Side-chain swaps in a minibinder against a Tsi6 domain-containing protein

The site on this target, a Tsi6 domain-containing protein from Gammaproteobacteria, poses a problem of mixed chemistry. Its helices and loops set hydrophobic side chains beside hydroxyl groups and charges of both signs. Any partner has to cover the nonpolar parts while compensating the polar groups for the water it displaces.

The target sequence is: MNKQSYTAMDYIENALGVIQERKSIHPSFSLYNMAGKQVAYVRDILTGKNKDKSKLHTLNLGAMAAKEFETTDEELARHLSNVNYIASQMAQGLKVILPHEQDNEYLKRQKRYRN

The starting minibinder, 94 residues long, is: MVIIDFSNPEKAIRDIKKIINDLDREPFGNYGSEIKLEPAEVKGNFLKLLLEGLSGRKKVTVDTPVWHYLRSKLSPEEKEELKKELRKIIEKLS

This is the structural model for those sequences.
Amino acid sequence: MNKQSYTAMDYIENALGVIQERKSIHPSFSLYNMAGKQVAYVRDILTGKNKDKSKLHTLNLGAMAAKEFETTDEELARHLSNVNYIASQMAQGLKVILPHEQDNEYLKRQKRYRN
Amino acid sequence: MVIIDFSNPEKAIRDIKKIINDLDREPFGNYGSEIKLEPAEVKGNFLKLLLEGLSGRKKVTVDTPVWHYLRSKLSPEEKEELKKELRKIIEKLS
Repeated sequence: MNKQSYTAMDYIENALGVIQERKSIHPSFSLYNMAGKQVAYVRDILTGKNKDKSKLHTLNLGAMAAKEFETTDEELARHLSNVNYIASQMAQGLKVILPHEQDNEYLKRQKRYRN
Repeated sequence: MVIIDFSNPEKAIRDIKKIINDLDREPFGNYGSEIKLEPAEVKGNFLKLLLEGLSGRKKVTVDTPVWHYLRSKLSPEEKEELKKELRKIIEKLS
């Protein structure tokens, strides 16, 4: 799949898909349930279904990715990290830079600093 | 899932060291699980799988919730025992 056309919703839906697959095998594992609820909340904020953005500051998707899944489920950790990157910008009211766009912004800054 | 590939000893050592460090970290939250076995039995099964993988120079996989069950349910003494066994495996790979 070509990730260059990925949207914020694509990252969110892909993470939900991975979480759902994990939950189908281990439906009672609380970390999968917690991750699913938080990513679904981000989706609902993005679509406008939920207007209460105050909980964006209380998400721990980044901590789950780095502290619980990095060593035990690298794929899920990567998906949660990407959603966390999006959600943290939403929480700050920033224009969202998508995970795959980070390299382009770095290259643009390098060009600016050339004479 | 936790993956330890004993056909690649240097990577297996790195992955086991990460697991040892995870045992020292406080569990992130309250972990629900469908695991019915006692923690000591799960620990024994986990070590048996790793030792079989080491002996056969093969890949071992352990479901993520099984690992976090051990992190959340083992006593401090049982965690120290597990870490000692994991370090012995590292020595055999070195």

Nothing here is measured in a lab: the structures are predicted, and every effect is judged by computation from the modelled interface. Each design makes one swap in the parent, meaning the best design so far, and is compared with it.

Design 1. E34K, in a binder loop, is predicted to leave binding about the same. The swap reverses a charge, but neither the starting design nor this one settles into a reliable position on the target, so there are no contacts to compare. The starting design remains the parent.

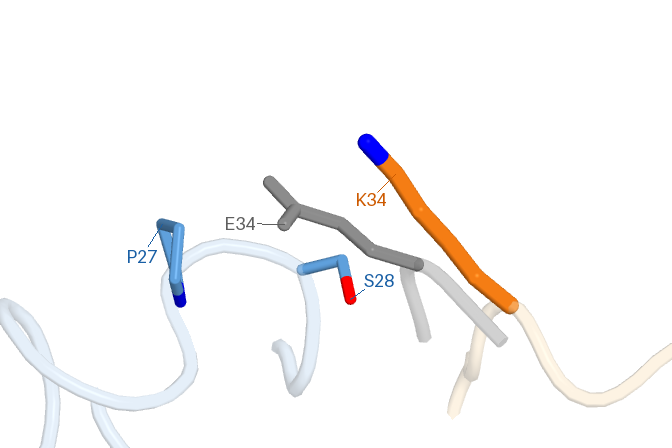
The E34K swap, with the old side chain in gray, the new one in orange, and target residues P27 and S28 in blue. Throughout, dashed lines are the polar contacts of just the one model drawn; some don't hold up in repeat predictions, and the text doesn't count them.

Design 2. The loop swap F28E is predicted to diminish binding. An aromatic ring gives way to a carboxylate, which is much harder to bury. With both complexes too uncertain to interpret, the loss cannot be traced to a particular contact, and the binder keeps F28.

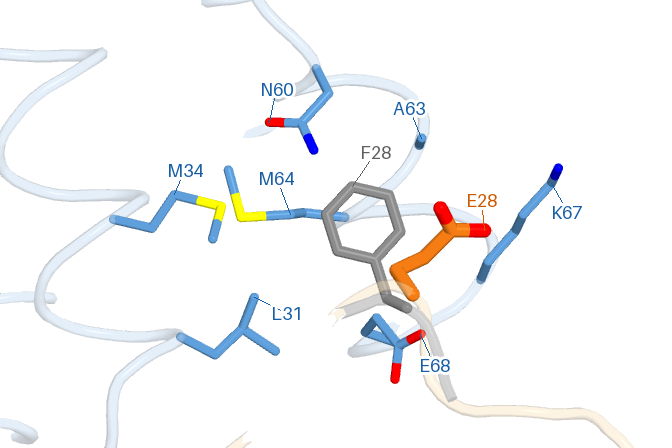
F28E, shown with target residues including L31, M64, K67 and E68.

Design 3. Next door in the same loop, P27S makes no appreciable difference to predicted binding. The parent's proline cannot be placed reliably against the target, and the new serine only grazes target E68. A freer backbone and a small hydroxyl seem to offer little here, so the swap is not kept.

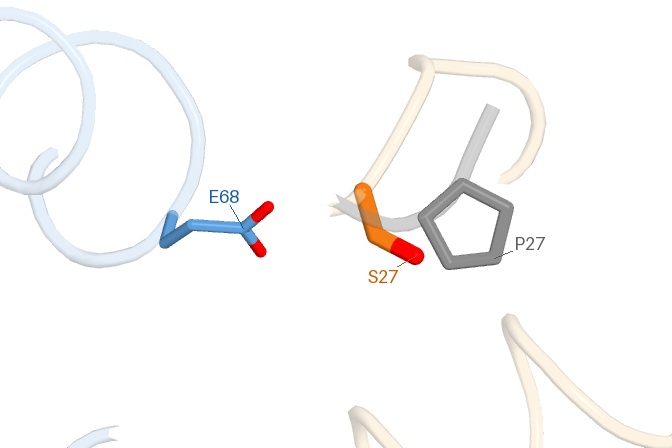
The binder's P27S swap beside target E68.

Design 4. P65D, in the binder's third helix, is expected to diminish binding. Neither version gives a trustworthy complex, so contacts cannot explain the result. Aspartate may be costly simply because it puts a charge where there was a compact nonpolar ring. The proline stays.

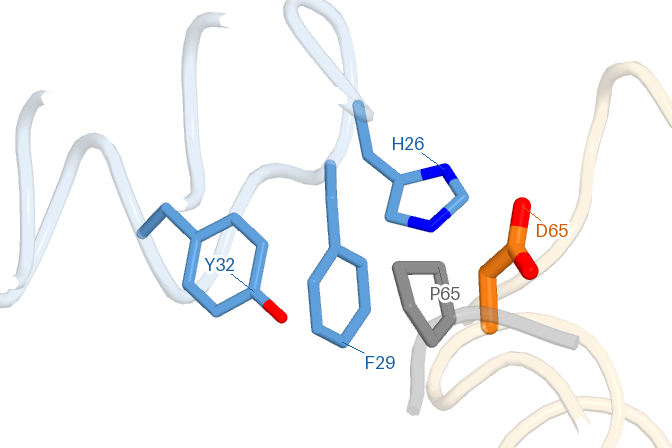
P65D with target residues H26, F29 and Y32.

Design 5. W67L, also in the third helix, is predicted to boost binding greatly. With tryptophan the binder has no well-defined placement, whereas with leucine it docks, and L67 rests against target T72. A reasonable inference is that the indole is too bulky for the helix to seat, while leucine fits against the threonine and still supplies a nonpolar surface. This design becomes the parent.

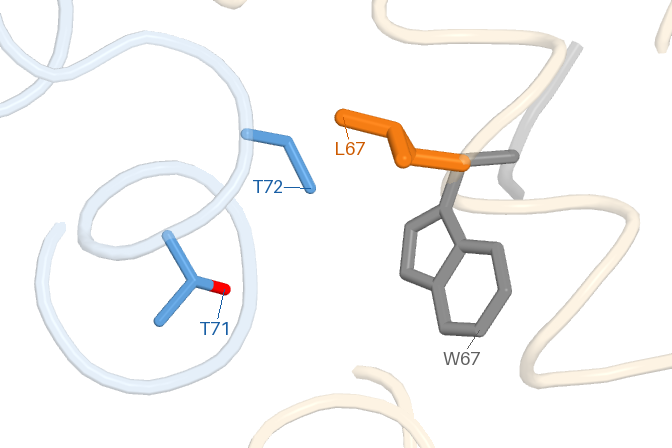
W67L with target residues T71 and T72.

Design 6. One turn back along that helix, T64L is predicted to diminish binding sharply. In the parent, binder T64 nestles against target F29, F69 and T72 and hydrogen-bonds to the backbone of T72. With leucine, the complex is no longer predicted with confidence. Threonine offers both a methyl group for the aromatic rings and a hydroxyl for the backbone, and leucine probably suffers from being larger and unable to make that bond. T64 is retained.

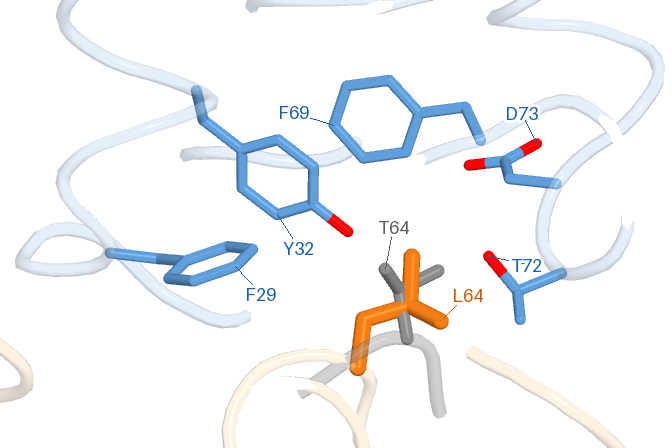
T64L among target residues F29, Y32, F69, T72 and D73.

Design 7. With R71Y, further along the third helix, predicted binding is greatly diminished. The binder's arginine forms a salt bridge with target E68 and a hydrogen bond to the backbone of target K67, while the tyrosine variant has no dependable docking. Tyrosine can donate a hydrogen bond, but it lacks the positive charge and flexible reach that appear to matter here. The parent stands.

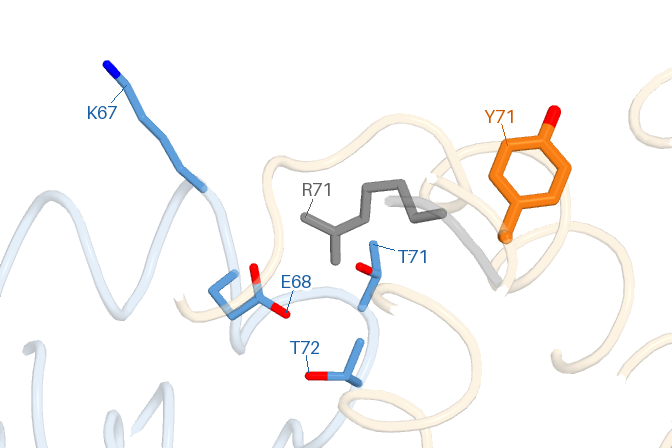
R71Y laid onto the parent's pose, with target K67, E68, T71 and T72.

Design 8. R71L, at the same position, is also predicted to diminish binding severely. Leucine suits a helix, but its side chain can make neither the salt bridge to target E68 nor the bond to the target backbone, and the binder's placement again becomes uncertain. Since aromatic and aliphatic replacements fare alike, arginine's polar interactions are the likely reason it is preferred. It stays.

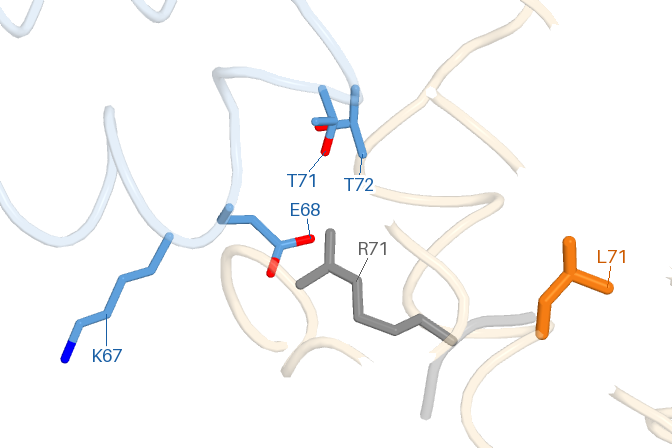
R71L superimposed on the parent's pose, alongside target K67, E68, T71 and T72.

Design 9. Back in the loop, F28N is expected to diminish binding by a large margin. The parent's F28 lies across target L31, N60, A63, M64, K67 and E68, and its backbone hydrogen-bonds to E68. Asparagine keeps only some packing against E68. It seems that this short, neutral amide gives up a broad contact surface and brings nothing in exchange, and the swap is dropped.

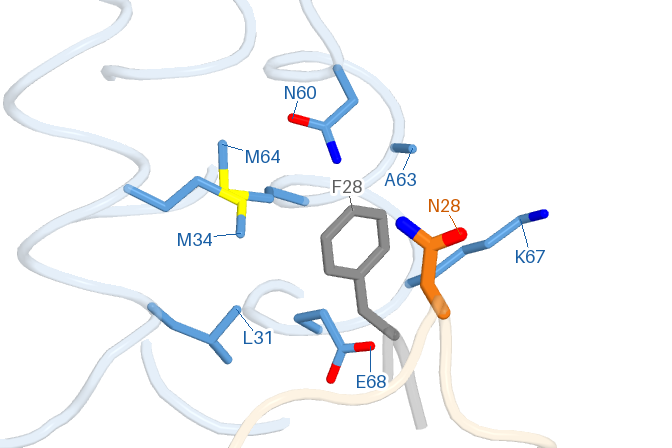
F28N with target residues including L31, N60, A63, M64, K67 and E68.

Design 10. H68E, in the third helix, is predicted to diminish binding heavily. Binder H68 sits against target F29 and E68, and once it becomes glutamate no convincing complex remains. The swap would replace a ring next to the phenylalanine with a negative charge next to the target's own glutamate, so lost packing and repulsion are both plausible causes. The histidine is kept.

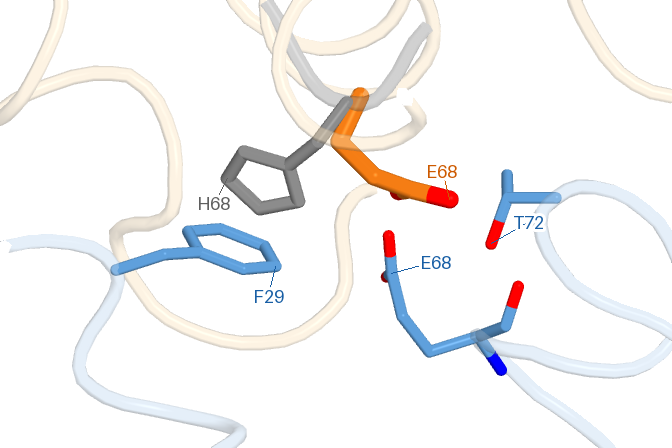
The binder's H68E swap laid onto the parent's pose, with target F29, E68 and T72.

Design 11. In the binder's first helix, D22F is predicted to boost binding. The aspartate touches target T71 and hydrogen-bonds to it, whereas phenylalanine spreads over target E68, T71 and T72. Besides the aspartate's bond, the design loses hydrogen bonds from binder R25 to the backbone of target A66 and from binder R71 to that of target K67. The wider packing apparently outweighs these losses, perhaps because threonine methyl groups and the carbon chain of a glutamate make a good seat for a ring. This is the new parent, carrying W67L and D22F.

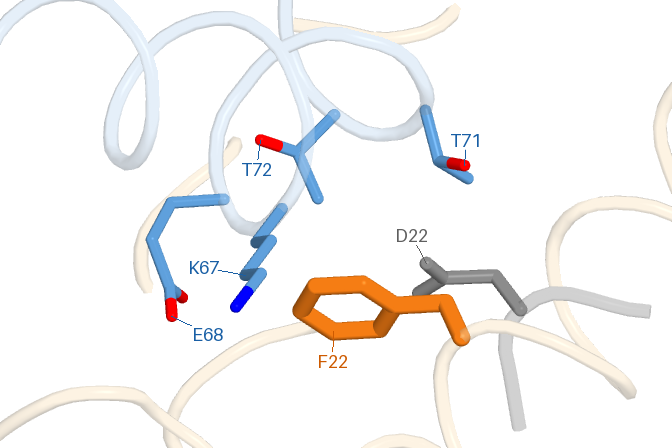
D22F with target residues K67, E68, T71 and T72.

Design 12. Predicted binding is essentially unchanged by the loop swap P27K. Proline and lysine alike only brush target E68, and the new charge forms no salt bridge with it. Nearby, binder R25 trades a hydrogen bond to the backbone of target K67 for one to that of A66, which looks like an even exchange. As with serine, position 27 shows little preference, and the parent is retained.

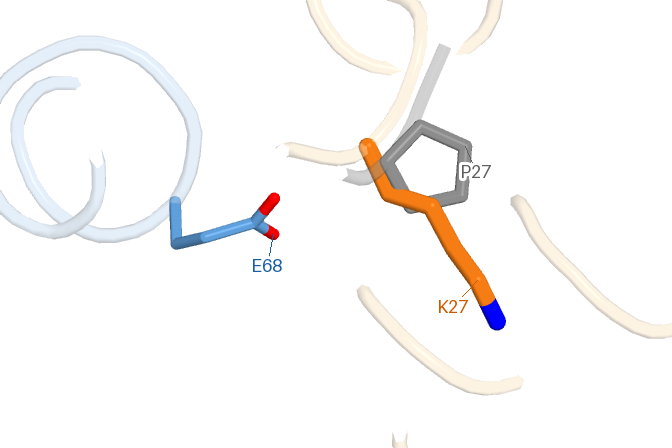
The binder's P27K swap with target E68.

Design 13. K18Y, in the first helix, is predicted to diminish binding. Both side chains make only glancing contact with target T71, so the contacts do not account for the difference. Evidently an aromatic ring on this helix is not favored at every position. The binder keeps K18.

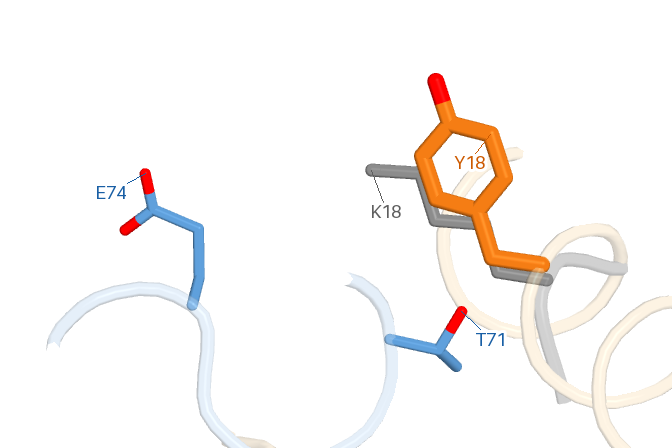
K18Y with target residues T71 and E74.

Design 14. The first-helix swap F22L diminishes binding in the prediction. Where phenylalanine presses against target E68, T71 and T72, leucine merely skims K67, T71 and T72. Target E68 also loses its hydrogen bonds with the binder's F28 backbone and with binder H68. Hydrophobicity alone thus seems insufficient: the ring's reach and flat face may both cover the patch and steady the contacts around it. F22 stays.

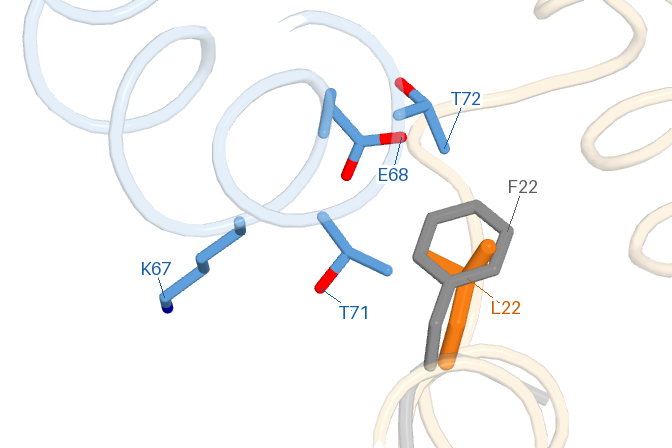
F22L alongside target K67, E68, T71 and T72.

Design 15. E34H, in a loop, is expected to leave binding much as it is. The binder's glutamate hydrogen-bonds to target H26 and lies against H26 and S28, while histidine keeps only the S28 contact. The bond to H26 therefore appears to be worth little, as is common for polar contacts that compete with water. The swap is not carried forward.

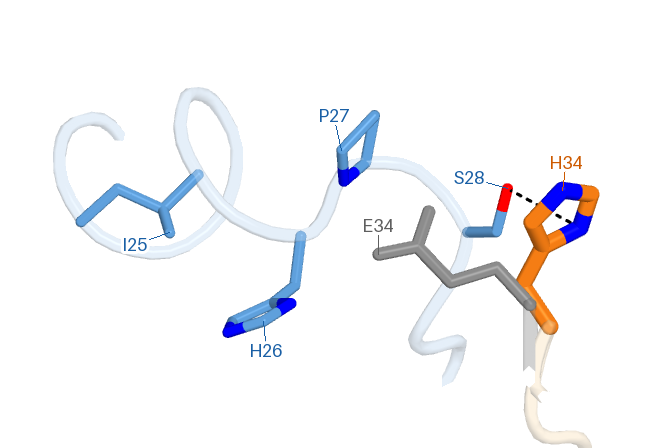
E34H with target residues I25, H26, P27 and S28.

Design 16. The loop swap F28K is predicted to boost binding. In this parent, F28 covers target N60, A63, M64 and E68 and makes a backbone hydrogen bond to E68. Lysine gives these up and sits near target K67, a like charge. Binder E34 gains contact with target F29, but binder R25 loses its packing against target K67, and binder Y31 loses both its packing and its hydrogen bond with target E68. These contacts do not explain the gain. A longer-range attraction to acidic target residues would fit lysine being favored where glutamate and asparagine are not, but that is conjecture, and those swaps were made in different parents. This design becomes the parent, adding F28K to W67L and D22F.

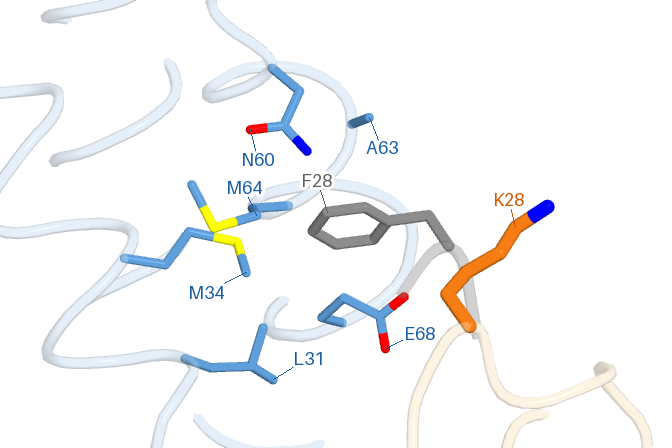
F28K with target residues L31, M34, N60, A63, M64 and E68.

Design 17. H68Y, in the third helix, is predicted to diminish binding. The histidine packs against target F29, L31, E68 and T72 and hydrogen-bonds to the E68 backbone. Tyrosine keeps most of this, trading the packing on E68 for a further hydrogen bond to it. Elsewhere, binder M1 gains contact with target R22, and binder D63 bonds to target H26. However, binder T64 loses touch with target F69, and the salt bridge from binder R71 to target E68 disappears. The larger ring probably disturbs neighbors that matter more than the added contacts, and the parent keeps H68.

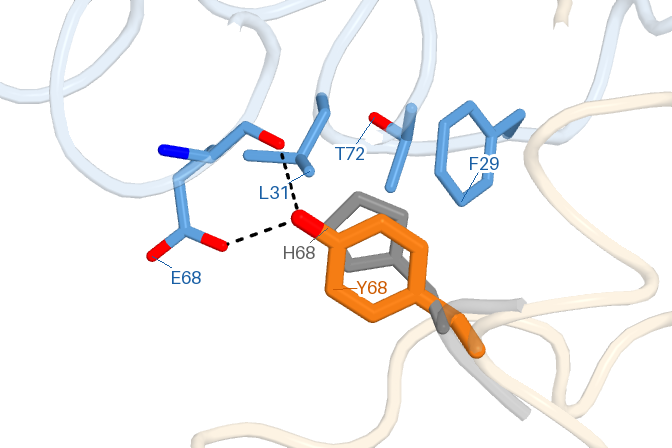
The binder's H68Y swap with target F29, L31, E68 and T72.

The best of the series is design 16, which carries D22F, F28K and W67L. Its interface is modelled with confidence, and it is predicted to bind far better than the starting design.

Its sequence is: MVIIDFSNPEKAIRDIKKIINFLDREPKGNYGSEIKLEPAEVKGNFLKLLLEGLSGRKKVTVDTPVLHYLRSKLSPEEKEELKKELRKIIEKLS

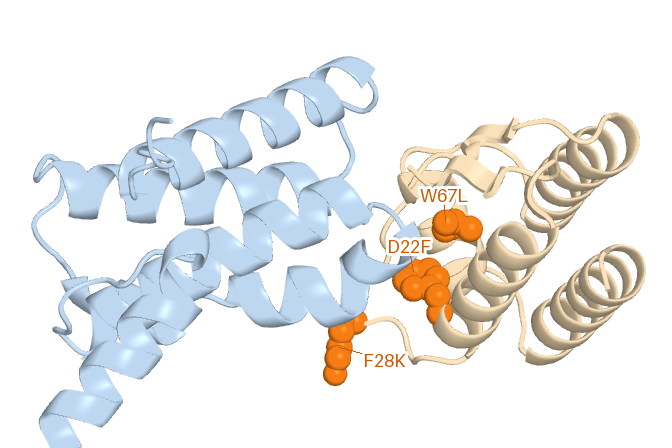
The whole final complex, with the target in pale blue, the binder in pale orange, and the side chains that differ from the start as orange spheres.

The predictions favor an interface built on the binder's third helix, set against target F29, L31, E68, F69 and T72. At binder position 64 they favor threonine, small enough to fit by the aromatic rings and able to bond to the target backbone. They prefer leucine to tryptophan at 67, histidine to glutamate or tyrosine at 68, and arginine at 71, where it pairs with target E68. Binder P65, which rests on target H26 and F29 in the final model, is preferred to aspartate.

Away from that helix, the predictions favor phenylalanine at binder position 22, lying over target T71 and T72. At position 28 lysine ranks above phenylalanine, for reasons the structure leaves unclear, while positions 27 and 34 tolerate the swaps tried. What they disfavor is extra bulk at binder positions 64, 67 and 68, acidic side chains at 28, 65 and 68, asparagine at 28, tyrosine at 18, and the loss of the arginine that faces target E68.